# Reading a Binder Interface on Holo-[acyl-carrier-protein] Synthase

The target is bacterial holo-[acyl-carrier-protein] synthase: MSLATGIDITAIDRFIGKSVDAAFLERLLTDTERRECLALPNIDRQVAMRFAAKEAVMKALGTGWDKGVGWHDIEILRDSAALGVGCATLRVGLCGKARELAGNRSVLLSVSHTGAFAAAFVTMESC

The starting binder, and so the first current lead: MRPILRVRVNVTVNISPEGVSAHHVMTLVDEDGDTAVLEVRLSAFTEAVVERQRQHLAEIKERLAAEGIEMEGEVIVRRRYQ

The predicted pose of the binder on its target:
């Protein structure tokens, strides 16, 4: 079976004002994600990166948010094994419906940004 | 209204006695010239991945075009026999 991919590119300025809205953050992010974003500079960028990553995962799954996958089923966290490297590496955790749709596939994520955009590239592959 | 963004996605498929791999590189350049590079490397079992990668690039290009984002890109095949 197969390689699936998803890409999302999101303007960071979409999150200006929203990153201070607790209800918005709680709807989009898990508690762990929210704590990680708030501990970093440029909260709008950090939120945009996770939004783009979650969108990219959804696209790779081939489904929409209205098909039973929740925002909290996809968790985008800093990779603690990369501490002390000086750059942030993000990883994907799946649970619930998202893990069910992904099956046993491995999920690979790359996330980056410019001054204006956050971007994510997701690949899923079978063993 | 939306900032101009240039996007390039290249997939390099390496075929060797050790196996077949695909290296995806996406580059974004915004209108200020600021650049982002995203990379994913995959292992594959057969050369069939080349055709699937071409199909995937076409699909991605269509999806980005629907959002007003123009994408360039290609699949590059490299072979090493020894």
């Amino acid at each position: 079976m197969s390689l699936a991919t998803g890409i999302d590119i999101t303007a960071i300025d979409r999150f200006i004002g929203k990153s201070v809205d607790a209800a918005f953050l709680e709807r989009l992010l898990t508690d762990t994600e929210r704590r990680e974003c708030l501990a970093l500079p440029n909260i709008d960028r950090q939120v945009a990166m996770r939004f783009a990553a979650k969108e990219a995962v959804m696209k790779a799954l081939g489904t929409g948010w209205d098909k039973g996958v929740g925002w909290h089923d996809i968790e985008i966290l800093r990779d603690s094994a990369a501490l002390g490297v000086g750059c942030a590496t993000l990883r994907v955790g799946l649970c619930g419906k998202a893990r069910e749709l992904a099956g046993n596939r491995s999920v690979l994520l790359s996330v980056s940004h410019t001054g204006a955009f956050a971007a994510a590239f997701v690949t899923m592959e079978s063993c | 209204m939306r900032p101009i963004l240039r996007v390039r996605v290249n997939v390099t498929v390496n075929i060797s006695p050790e196996g077949v791999s695909a290296h995806h590189v996406m580059t974004l350049v915004d209108e200020d010239g600021d650049t982002a590079v995203l990379e994913v490397r995959l292992s594959a079992f057969t050369e069939a991945v080349v055709e699937r990668q071409r199909q995937h690039l076409a699909e991605i290009k269509e999806r980005l075009a629907a959002e007003g984002i123009e994408m360039e890109g290609e699949v590059i095949v490299r072979r090493r026999y020894q």

Every structure and every verdict on binding below is computed; none has been measured.

## Strand 3 and the helix behind it

Trial 1

Q: On the binder's strand 3, lysine goes in place of Thr35, which grazes the target's His113 and Thr114, and glutamate in place of Leu38, which rests on the target's Ser110, Val111, Ser112, Ala119, Ala120 and Phe121. On helix 1, isoleucine goes in place of Glu67, salt-bridged to the target's Lys59. For binding to the target, is this variant an upgrade or a downgrade?

A: A large downgrade, by prediction; the current lead stays. The binder shifts, Glu38 keeps only the target's Val111, and Ile67 finds no steady partner. A likely reason is that a charge suits the mostly nonpolar surroundings of position 38 poorly, though the three mutations cannot be separated.

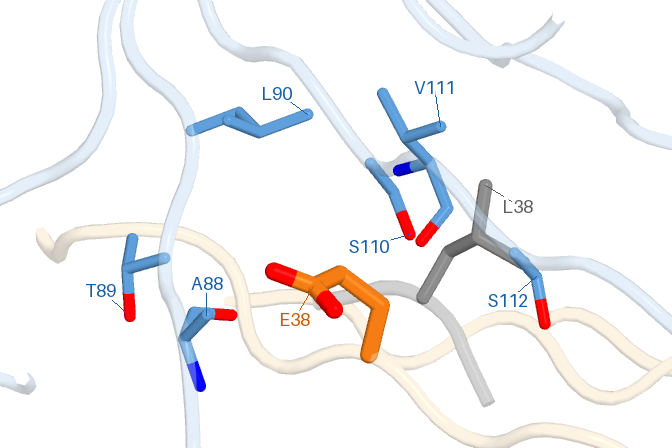
Glutamate in place of Leu38, with the old side chain gray, the new one orange and the target's Ala88, Thr89, Leu90, Ser110, Val111 and Ser112 blue. In every panel, a dashed line is a polar contact in that particular model; the text goes by what most predictions agree on, which may be fewer bonds.

Trial 2

Q: Isoleucine goes in place of both Leu28 (strand 2, against the target's Ile9 and Ala119) and Leu38. On the helix, tyrosine goes in place of Arg63, which brushes the target's Thr5 and Lys59, and phenylalanine in place of Leu64, which brushes its Ile9. Would these mutations strengthen how the binder grips the target?

A: No, the predicted grip weakens greatly, and the current lead stays. The model cannot place this binder reliably, so the new contacts are unknown. Isoleucine is as oily as leucine but shaped differently, which may matter at one or both strand positions.

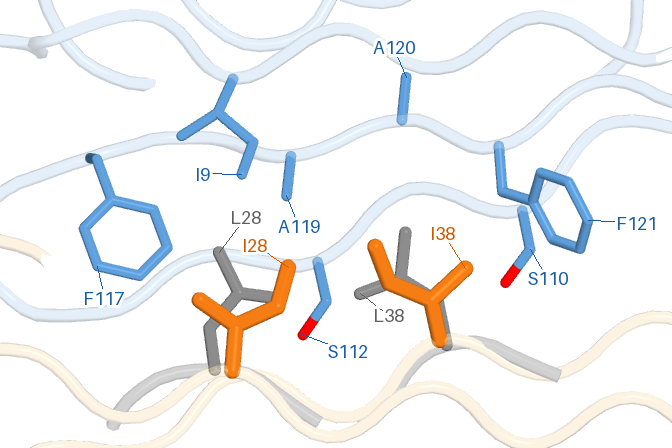
Isoleucine in place of Leu38 and Leu28, with the target's Ile9, Ser110, Ser112, Phe117, Ala119, Ala120 and Phe121.

Trial 3

Q: Serine goes in place of Pro3 (strand 1, no steady contact), histidine in place of Ala36 (strand 3, against the target's Ser112 and His113), and tyrosine in place of Leu64. Weaker or stronger: the binder with these mutations?

A: Weaker, the model predicts, and the current lead stays. The pose shifts: His36 now meets the target's Phe117, while the binder's Leu5 loses both Ile9 and Phe117. Histidine is much bulkier than alanine, which may help cause the shift.

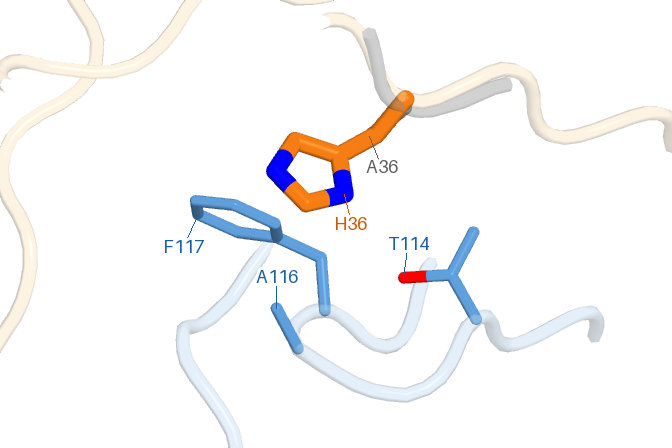
Histidine in place of Ala36, with the target's Thr114, Ala116 and Phe117.

## The end of strand 3 and the following loop

Trial 4

Q: Glutamine goes in place of Glu39, whose backbone hydrogen-bonds to the target's Ser110. Phenylalanine goes in place of Leu42, which lies against the target's Leu3, Leu108, Thr123 and Glu125. Tyrosine goes in place of Phe45, a loop residue without steady contact. Is this set expected to increase the affinity of the binder for the target?

A: No; no real change is expected, and the current lead stays. Gln39 keeps the backbone bond, Phe42 loses only Leu108, and Tyr45 reaches the target's Met1. Elsewhere, contacts of His56, Glu67 and Ile69 vanish, so gains and losses may roughly cancel.

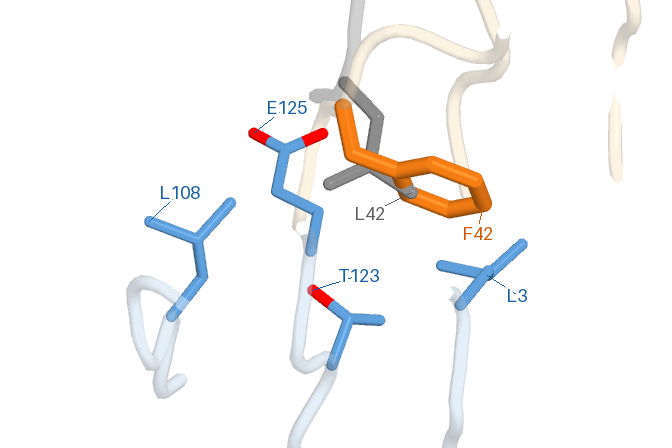
Phenylalanine in place of Leu42, with the target's Leu3, Leu108, Thr123 and Glu125.

Trial 5

Q: Aspartate goes in place of Glu18 and isoleucine in place of Phe45, both loop residues without steady contact. Leucine goes in place of Met26 (strand 2, against the target's Ile7), and glutamine in place of Val40 (strand 3, against its Leu108 and Thr123). Would the binder bind better or worse after these mutations?

A: Much worse, apparently, according to the prediction; the current lead stays. No trustworthy placement emerges, so the contacts cannot say which of the four matters.

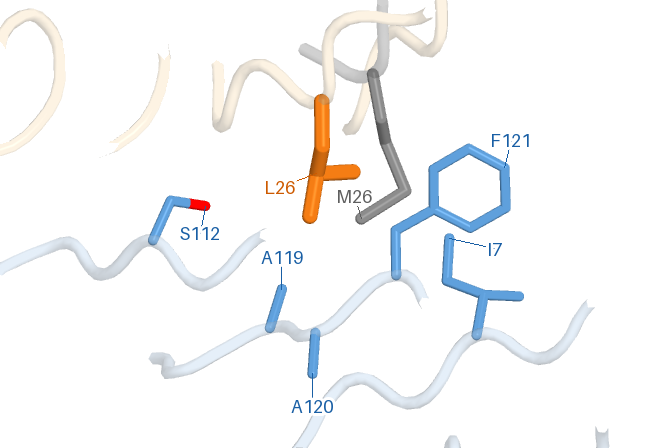
Leucine in place of Met26, with the target's Ile7, Ser112, Ala119, Ala120 and Phe121.

## Strands 1 to 3 and the helix's charged side chains

Trial 6

Q: Asparagine goes in place of Arg2, a loop residue without steady contact, and in place of Ala36, still set against the target's Ser112 and His113. Is binding lost with these mutations?

A: Yes, predicted binding declines, and the current lead stays. Asn36 actually gains hydrogen bonds to Ser112 and to the backbone of His113. But the pose shifts, and the binder's Leu38, Glu39 and Val40 each lose a contact. The larger, polar side chain may bring local bonds at a wider cost.

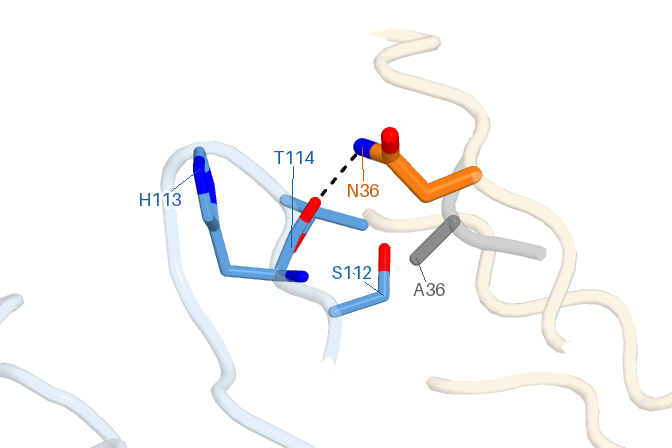
Asparagine in place of Ala36, with the target's Ser112, His113 and Thr114.

Trial 7

Q: Arginine goes in place of Leu38, with its broad nonpolar contacts, and histidine in place of Arg63, which brushes the target's Thr5 and Lys59. For binding to the target, is this variant an upgrade or a downgrade?

A: A large downgrade, by prediction; the current lead stays. The model settles on no dependable pose. Arginine's charge probably fits position 38 badly, but histidine at 63 may share the blame.

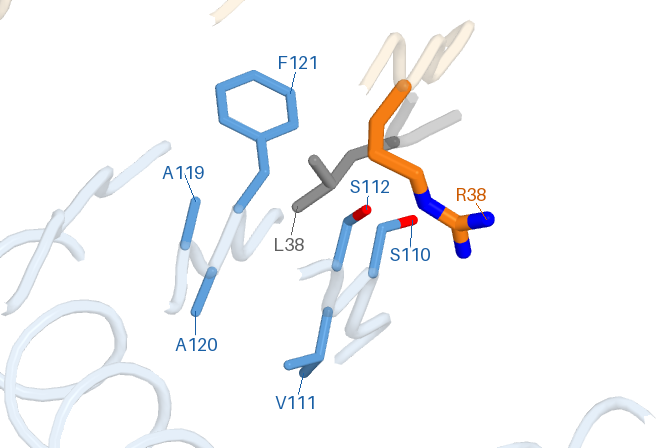
Arginine in place of Leu38, with the target's Ser110, Val111, Ser112, Ala119, Ala120 and Phe121.

Trial 8

Q: Histidine goes in place of Leu5 (strand 1, against the target's Ile9 and Phe117). On the helix, leucine goes in place of Arg52, which grazes the target's Leu3, and arginine in place of Glu67, salt-bridged to its Lys59. Would these mutations strengthen how the binder grips the target?

A: No, the predicted grip weakens, and the current lead stays. Leu52 settles on Leu3 and Arg67 hydrogen-bonds to the backbone of Ile9, but His5 has no steady contact. Losing an oily side chain at position 5, a salt bridge at 67, or both may outweigh those gains.

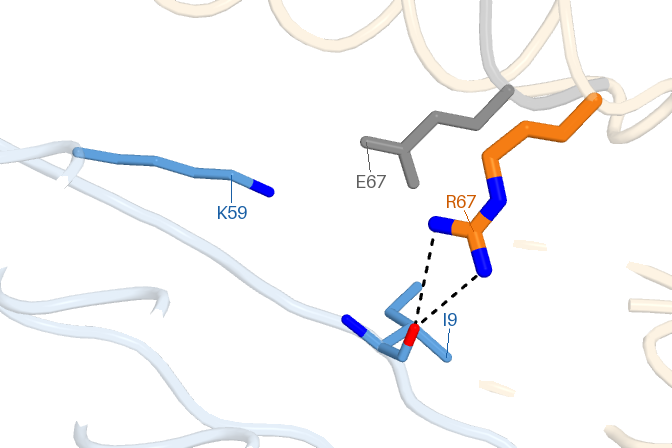
Arginine in place of Glu67, with the target's Ile9 and Lys59.

Trial 9

Q: Arginine goes in place of Val7 (strand 1, against the target's Ile9), and glutamate in place of Val40. Isoleucine goes in place of Asp30 (strand 2), which hydrogen-bonds to the target's Thr114 and also touches Phe117. Weaker or stronger: the binder with these mutations?

A: Much weaker, the model predicts, and the current lead stays. The binder has no dependable placement. Two charges replace oily side chains while an oily one replaces a hydrogen-bonding aspartate; any of these polarity swaps could hurt.

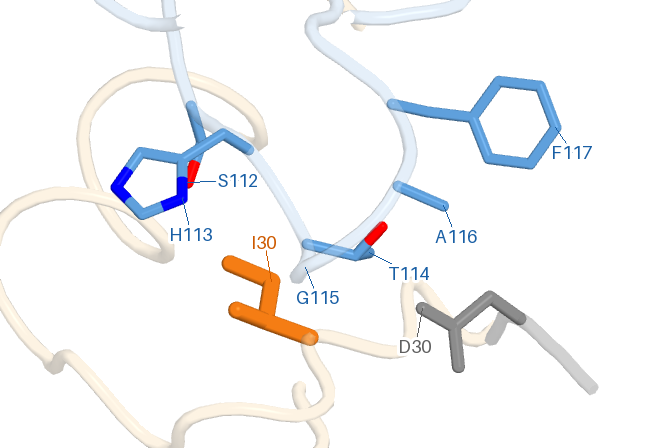
Isoleucine in place of Asp30, with the target's Ser112, His113, Thr114, Gly115, Ala116 and Phe117.

Trial 10

Q: Lysine goes in place of Arg2, tyrosine in place of Ala36, arginine in place of Leu38, and isoleucine in place of Leu64. As before, Arg2 has no steady contact, Ala36 and Leu38 lie against the target, and Leu64 only grazes its Ile9. Is this set expected to increase the affinity of the binder for the target?

A: No; a large decrease is expected, and the current lead stays. The pose is again too uncertain to read. A bulky ring at 36 and a charge at 38 are both plausible causes.

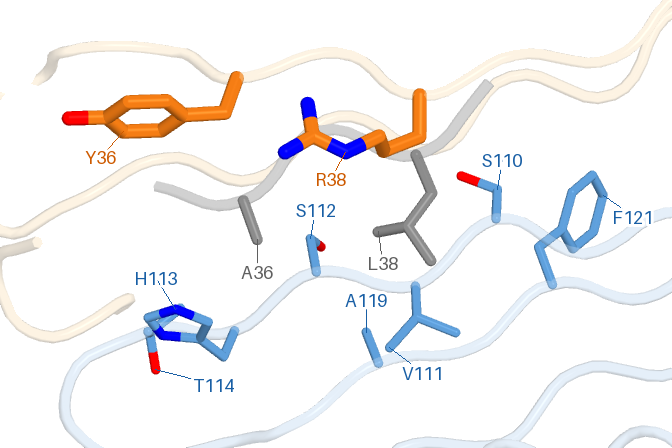
Arginine in place of Leu38 and tyrosine in place of Ala36, with the target's Ser110, Val111, Ser112, His113, Thr114, Ala119 and Phe121.

## Strands 1 and 2 beside position 40

Trial 11

Q: Glutamine goes in place of Leu5, against the target's Ile9 and Phe117, and alanine in place of Val40, against its Leu108 and Thr123. Would the binder bind better or worse after these mutations?

A: Much worse, apparently, by prediction; the current lead stays. No pose can be trusted. Both changes reduce oily surface, a probable cost that cannot be divided between them.

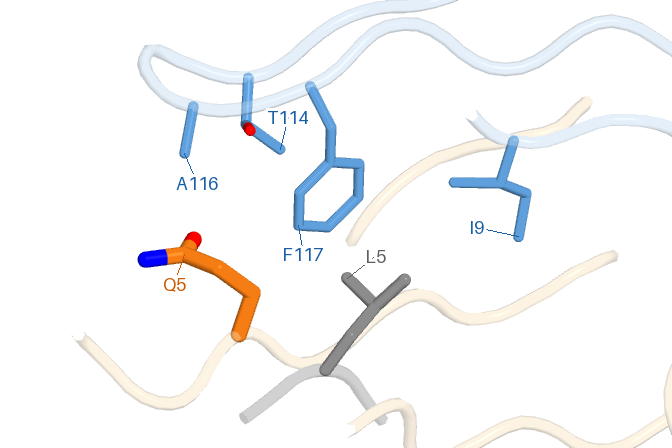
Glutamine in place of Leu5, with the target's Ile9, Thr114, Ala116 and Phe117.

Trial 12

Q: Isoleucine goes in place of His24 (strand 2, against the target's Phe121), and glutamine in place of Val40. Is binding lost with these mutations?

A: Yes, predicted binding declines sharply, and the current lead stays. With no dependable pose, the contacts do not explain why.

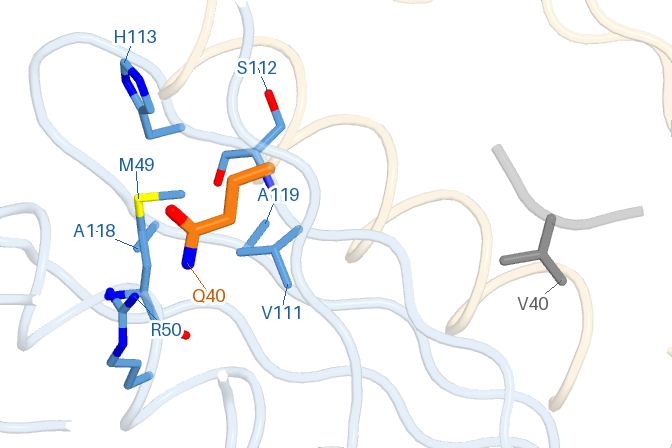
Glutamine in place of Val40, with the target's Met49, Arg50, Val111, Ser112, His113, Ala118 and Ala119.

Trial 13

Q: Valine goes in place of His24, histidine in place of Ala36, and leucine in place of His56 (helix 1, against the target's Leu3). For binding to the target, is this variant an upgrade or a downgrade?

A: A large downgrade, by prediction; the current lead stays. The placement is unreliable. Bulk at position 36 is one possible cause, but three mutations moved together.

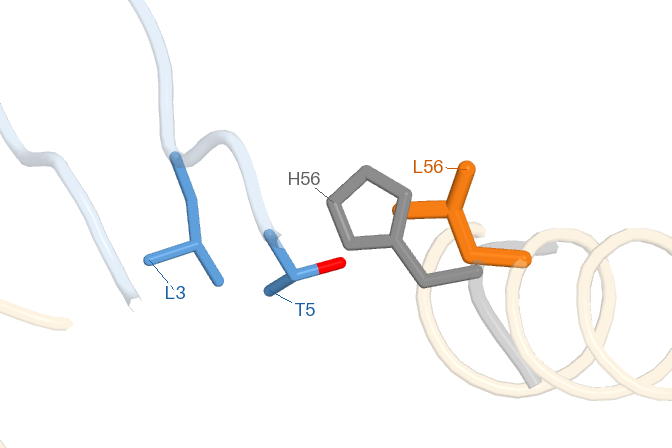
Leucine in place of His56, with the target's Leu3 and Thr5.

## The loop and helix near the target's first residues

Trial 14

Q: Tyrosine goes in place of Phe45 in the loop, and leucine in place of Val49 on the helix. Neither old residue has a steady contact. Would these mutations strengthen how the binder grips the target?

A: Yes, the model predicts stronger binding, and both mutations enter the current lead. Tyr45 now grazes the target's Leu3, Leu49 grazes Met1 and Leu3, and the binder's Arg52 rests on Leu3. Leucine's larger oily side chain may help here, even though Glu67 loses its salt bridge to Lys59.

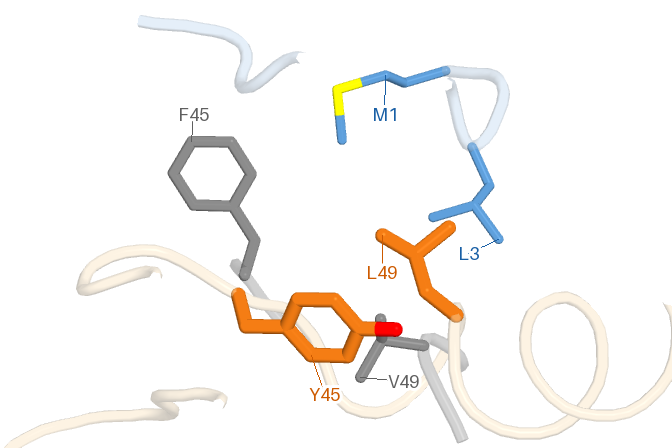
Tyrosine in place of Phe45 and leucine in place of Val49, with the target's Met1 and Leu3.

Trial 15

Q: Glutamine goes in place of Val40, against the target's Leu108 and Thr123, and asparagine in place of His56, against its Leu3. Weaker or stronger: the binder with these mutations?

A: Much weaker, the model predicts, and the current lead stays. The pose is too uncertain to show a cause.

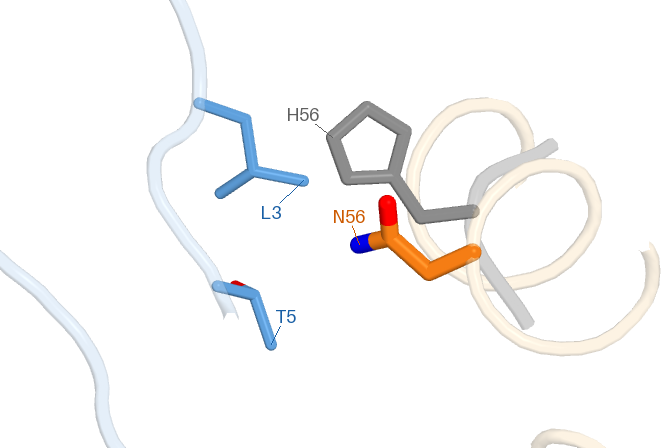
Asparagine in place of His56, with the target's Leu3 and Thr5.

## From the aspartate on strand 3 to the helix

Trial 16

Q: Alanine goes in place of Asp34 (strand 3), which touches the target's Thr114 and hydrogen-bonds to the backbone of Gly115. Glutamate goes in place of Ala36, now against His113. On the helix, threonine goes in place of Arg63, bonded to the backbone of the target's Ile7, and aspartate in place of Leu64, against its Ile9. Is this set expected to increase the affinity of the binder for the target?

A: No; a large decrease is expected, and the current lead stays. Glu36 hydrogen-bonds to Thr114, but the other three new residues have no steady contact and the pose shifts. Alanine cannot replace the side-chain hydrogen bond of Asp34, a likely part of the loss.

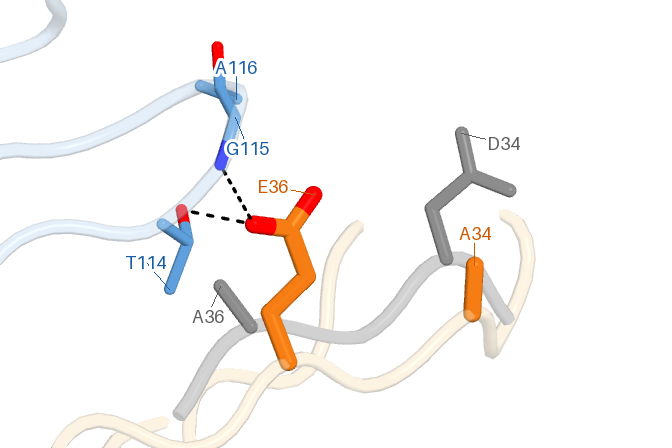
Glutamate in place of Ala36 and alanine in place of Asp34, with the target's Thr114, Gly115 and Ala116.

Trial 17

Q: Glutamine goes in place of Pro3, which has no steady contact, tyrosine in place of Arg41 (strand 3), which grazes the target's Leu108, and asparagine in place of His56, against its Leu3. Would the binder bind better or worse after these mutations?

A: Better, by prediction, and all three join the current lead. Gln3 grazes the target's Phe117, Tyr41 still grazes Leu108, and Asn56 moves to Thr5. The binder's Met26 gains Ile9 and Leu49 settles on Leu3, yet Leu5 loses its contacts, so the contacts only partly explain the gain.

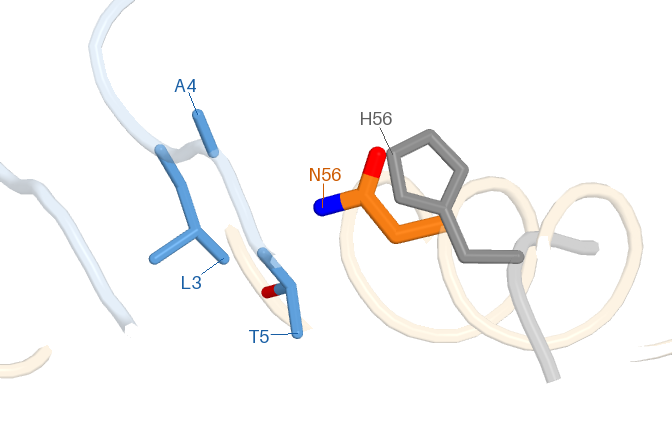
Asparagine in place of His56, with the target's Leu3, Ala4 and Thr5.

Trial 18

Q: Isoleucine goes in place of His24, against the target's Phe121 and Thr123, and in place of Met26, against its Ile7, Ile9 and Phe121. Glutamine goes in place of Val40, against Leu108 and Phe121, and aspartate in place of Glu59, a helix residue without steady contact. Is binding lost with these mutations?

A: No, it is gained, the model predicts, and all four join the current lead. Gln40 hydrogen-bonds to the backbone of Leu108 and also touches Ser110, Phe121 and Thr123. Ile24 and Ile26 keep Phe121, and Leu5 regains Ile9 and Phe117. Glutamine's ability to be both polar and broad in contact may help, but evidently only in suitable company.

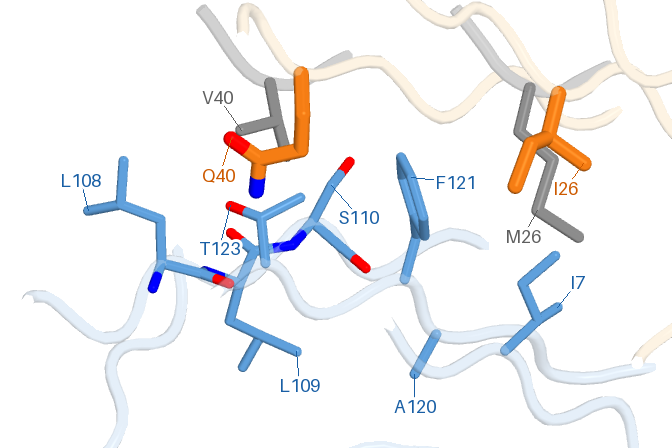
Glutamine in place of Val40 and isoleucine in place of Met26, with the target's Ile7, Leu108, Leu109, Ser110, Ala120, Phe121 and Thr123.

Trial 19

Q: Isoleucine goes in place of Val7, against the target's Ile9, asparagine in place of Asp34, bonded to the backbone of Gly115, glutamate in place of Ala36, against Ser112 and His113, and leucine in place of Ala44, a loop residue grazing Leu3 and Glu125. For binding to the target, is this variant an upgrade or a downgrade?

A: A large downgrade, by prediction; the current lead stays. No pose is dependable. Putting a larger, charged side chain at 36 is a plausible cause, as is removing the charge at 34.

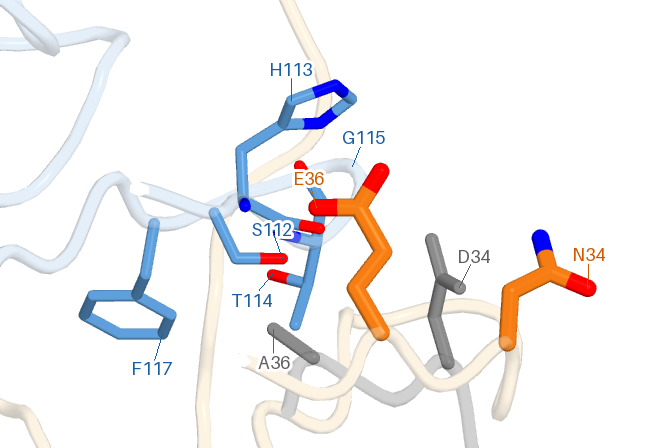
Glutamate in place of Ala36 and asparagine in place of Asp34, with the target's Ser112, His113, Thr114, Gly115 and Phe117.

The overall best is the lead from trial 18, predicted to bind far better than the starting design: MRQILRVRVNVTVNISPEGVSAHIVITLVDEDGDTAVLEQYLSAYTEALVERQRQNLADIKERLAAEGIEMEGEVIVRRRYQ

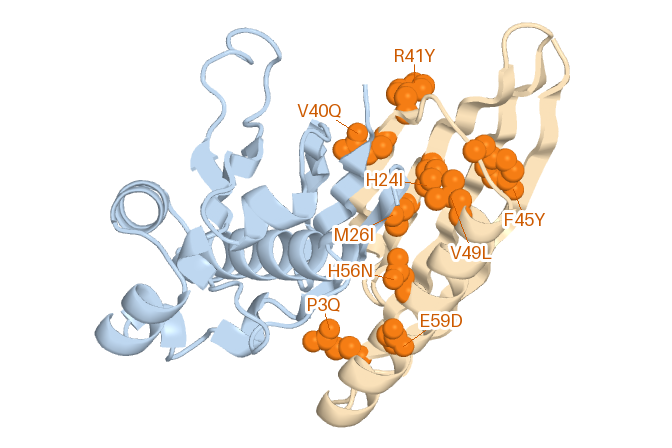
The whole final complex, with the target pale blue, the binder pale orange and the side chains that differ from the start as orange spheres.

## What this target wants from a binder

The predictions favor an oily core. Leu38 sits at its centre, and every variant there (glutamate, isoleucine, arginine) falls far behind, though always with other mutations. Leu5, Val7 and Leu28 cover the target's Ile9, with Leu5 also on Phe117; polar histidine or glutamine at 5 does poorly in mixed company. Isoleucine at 24 and 26 serves the final design against Phe121.

Position 36 favors something small. Histidine, asparagine, tyrosine and glutamate all lose there, even when they gain contacts. Nearby, Asp30 and Asp34 offer hydrogen bonds to Thr114 and the backbone of Gly115, and sets that replace either one do badly.

Position 40 teaches caution: glutamine fails in three sets, then belongs to a winning one, where it bonds to the backbone of Leu108. Asparagine at 56 likewise fails once and succeeds once. Neither can be judged apart from its partners.

On the helix, keeping Arg63 and Glu67 looks sensible: in the final model they form salt bridges with the target's Asp8 and Arg14. Near the target's Leu3, oily Leu42 and Leu49 fit, and phenylalanine at 42 seems tolerated.

What to avoid, then, is charge in the oily core, bulk at 36, and the loss of the aspartates at 30 and 34. Since mutations came in groups, these remain predicted tendencies, not proven rules.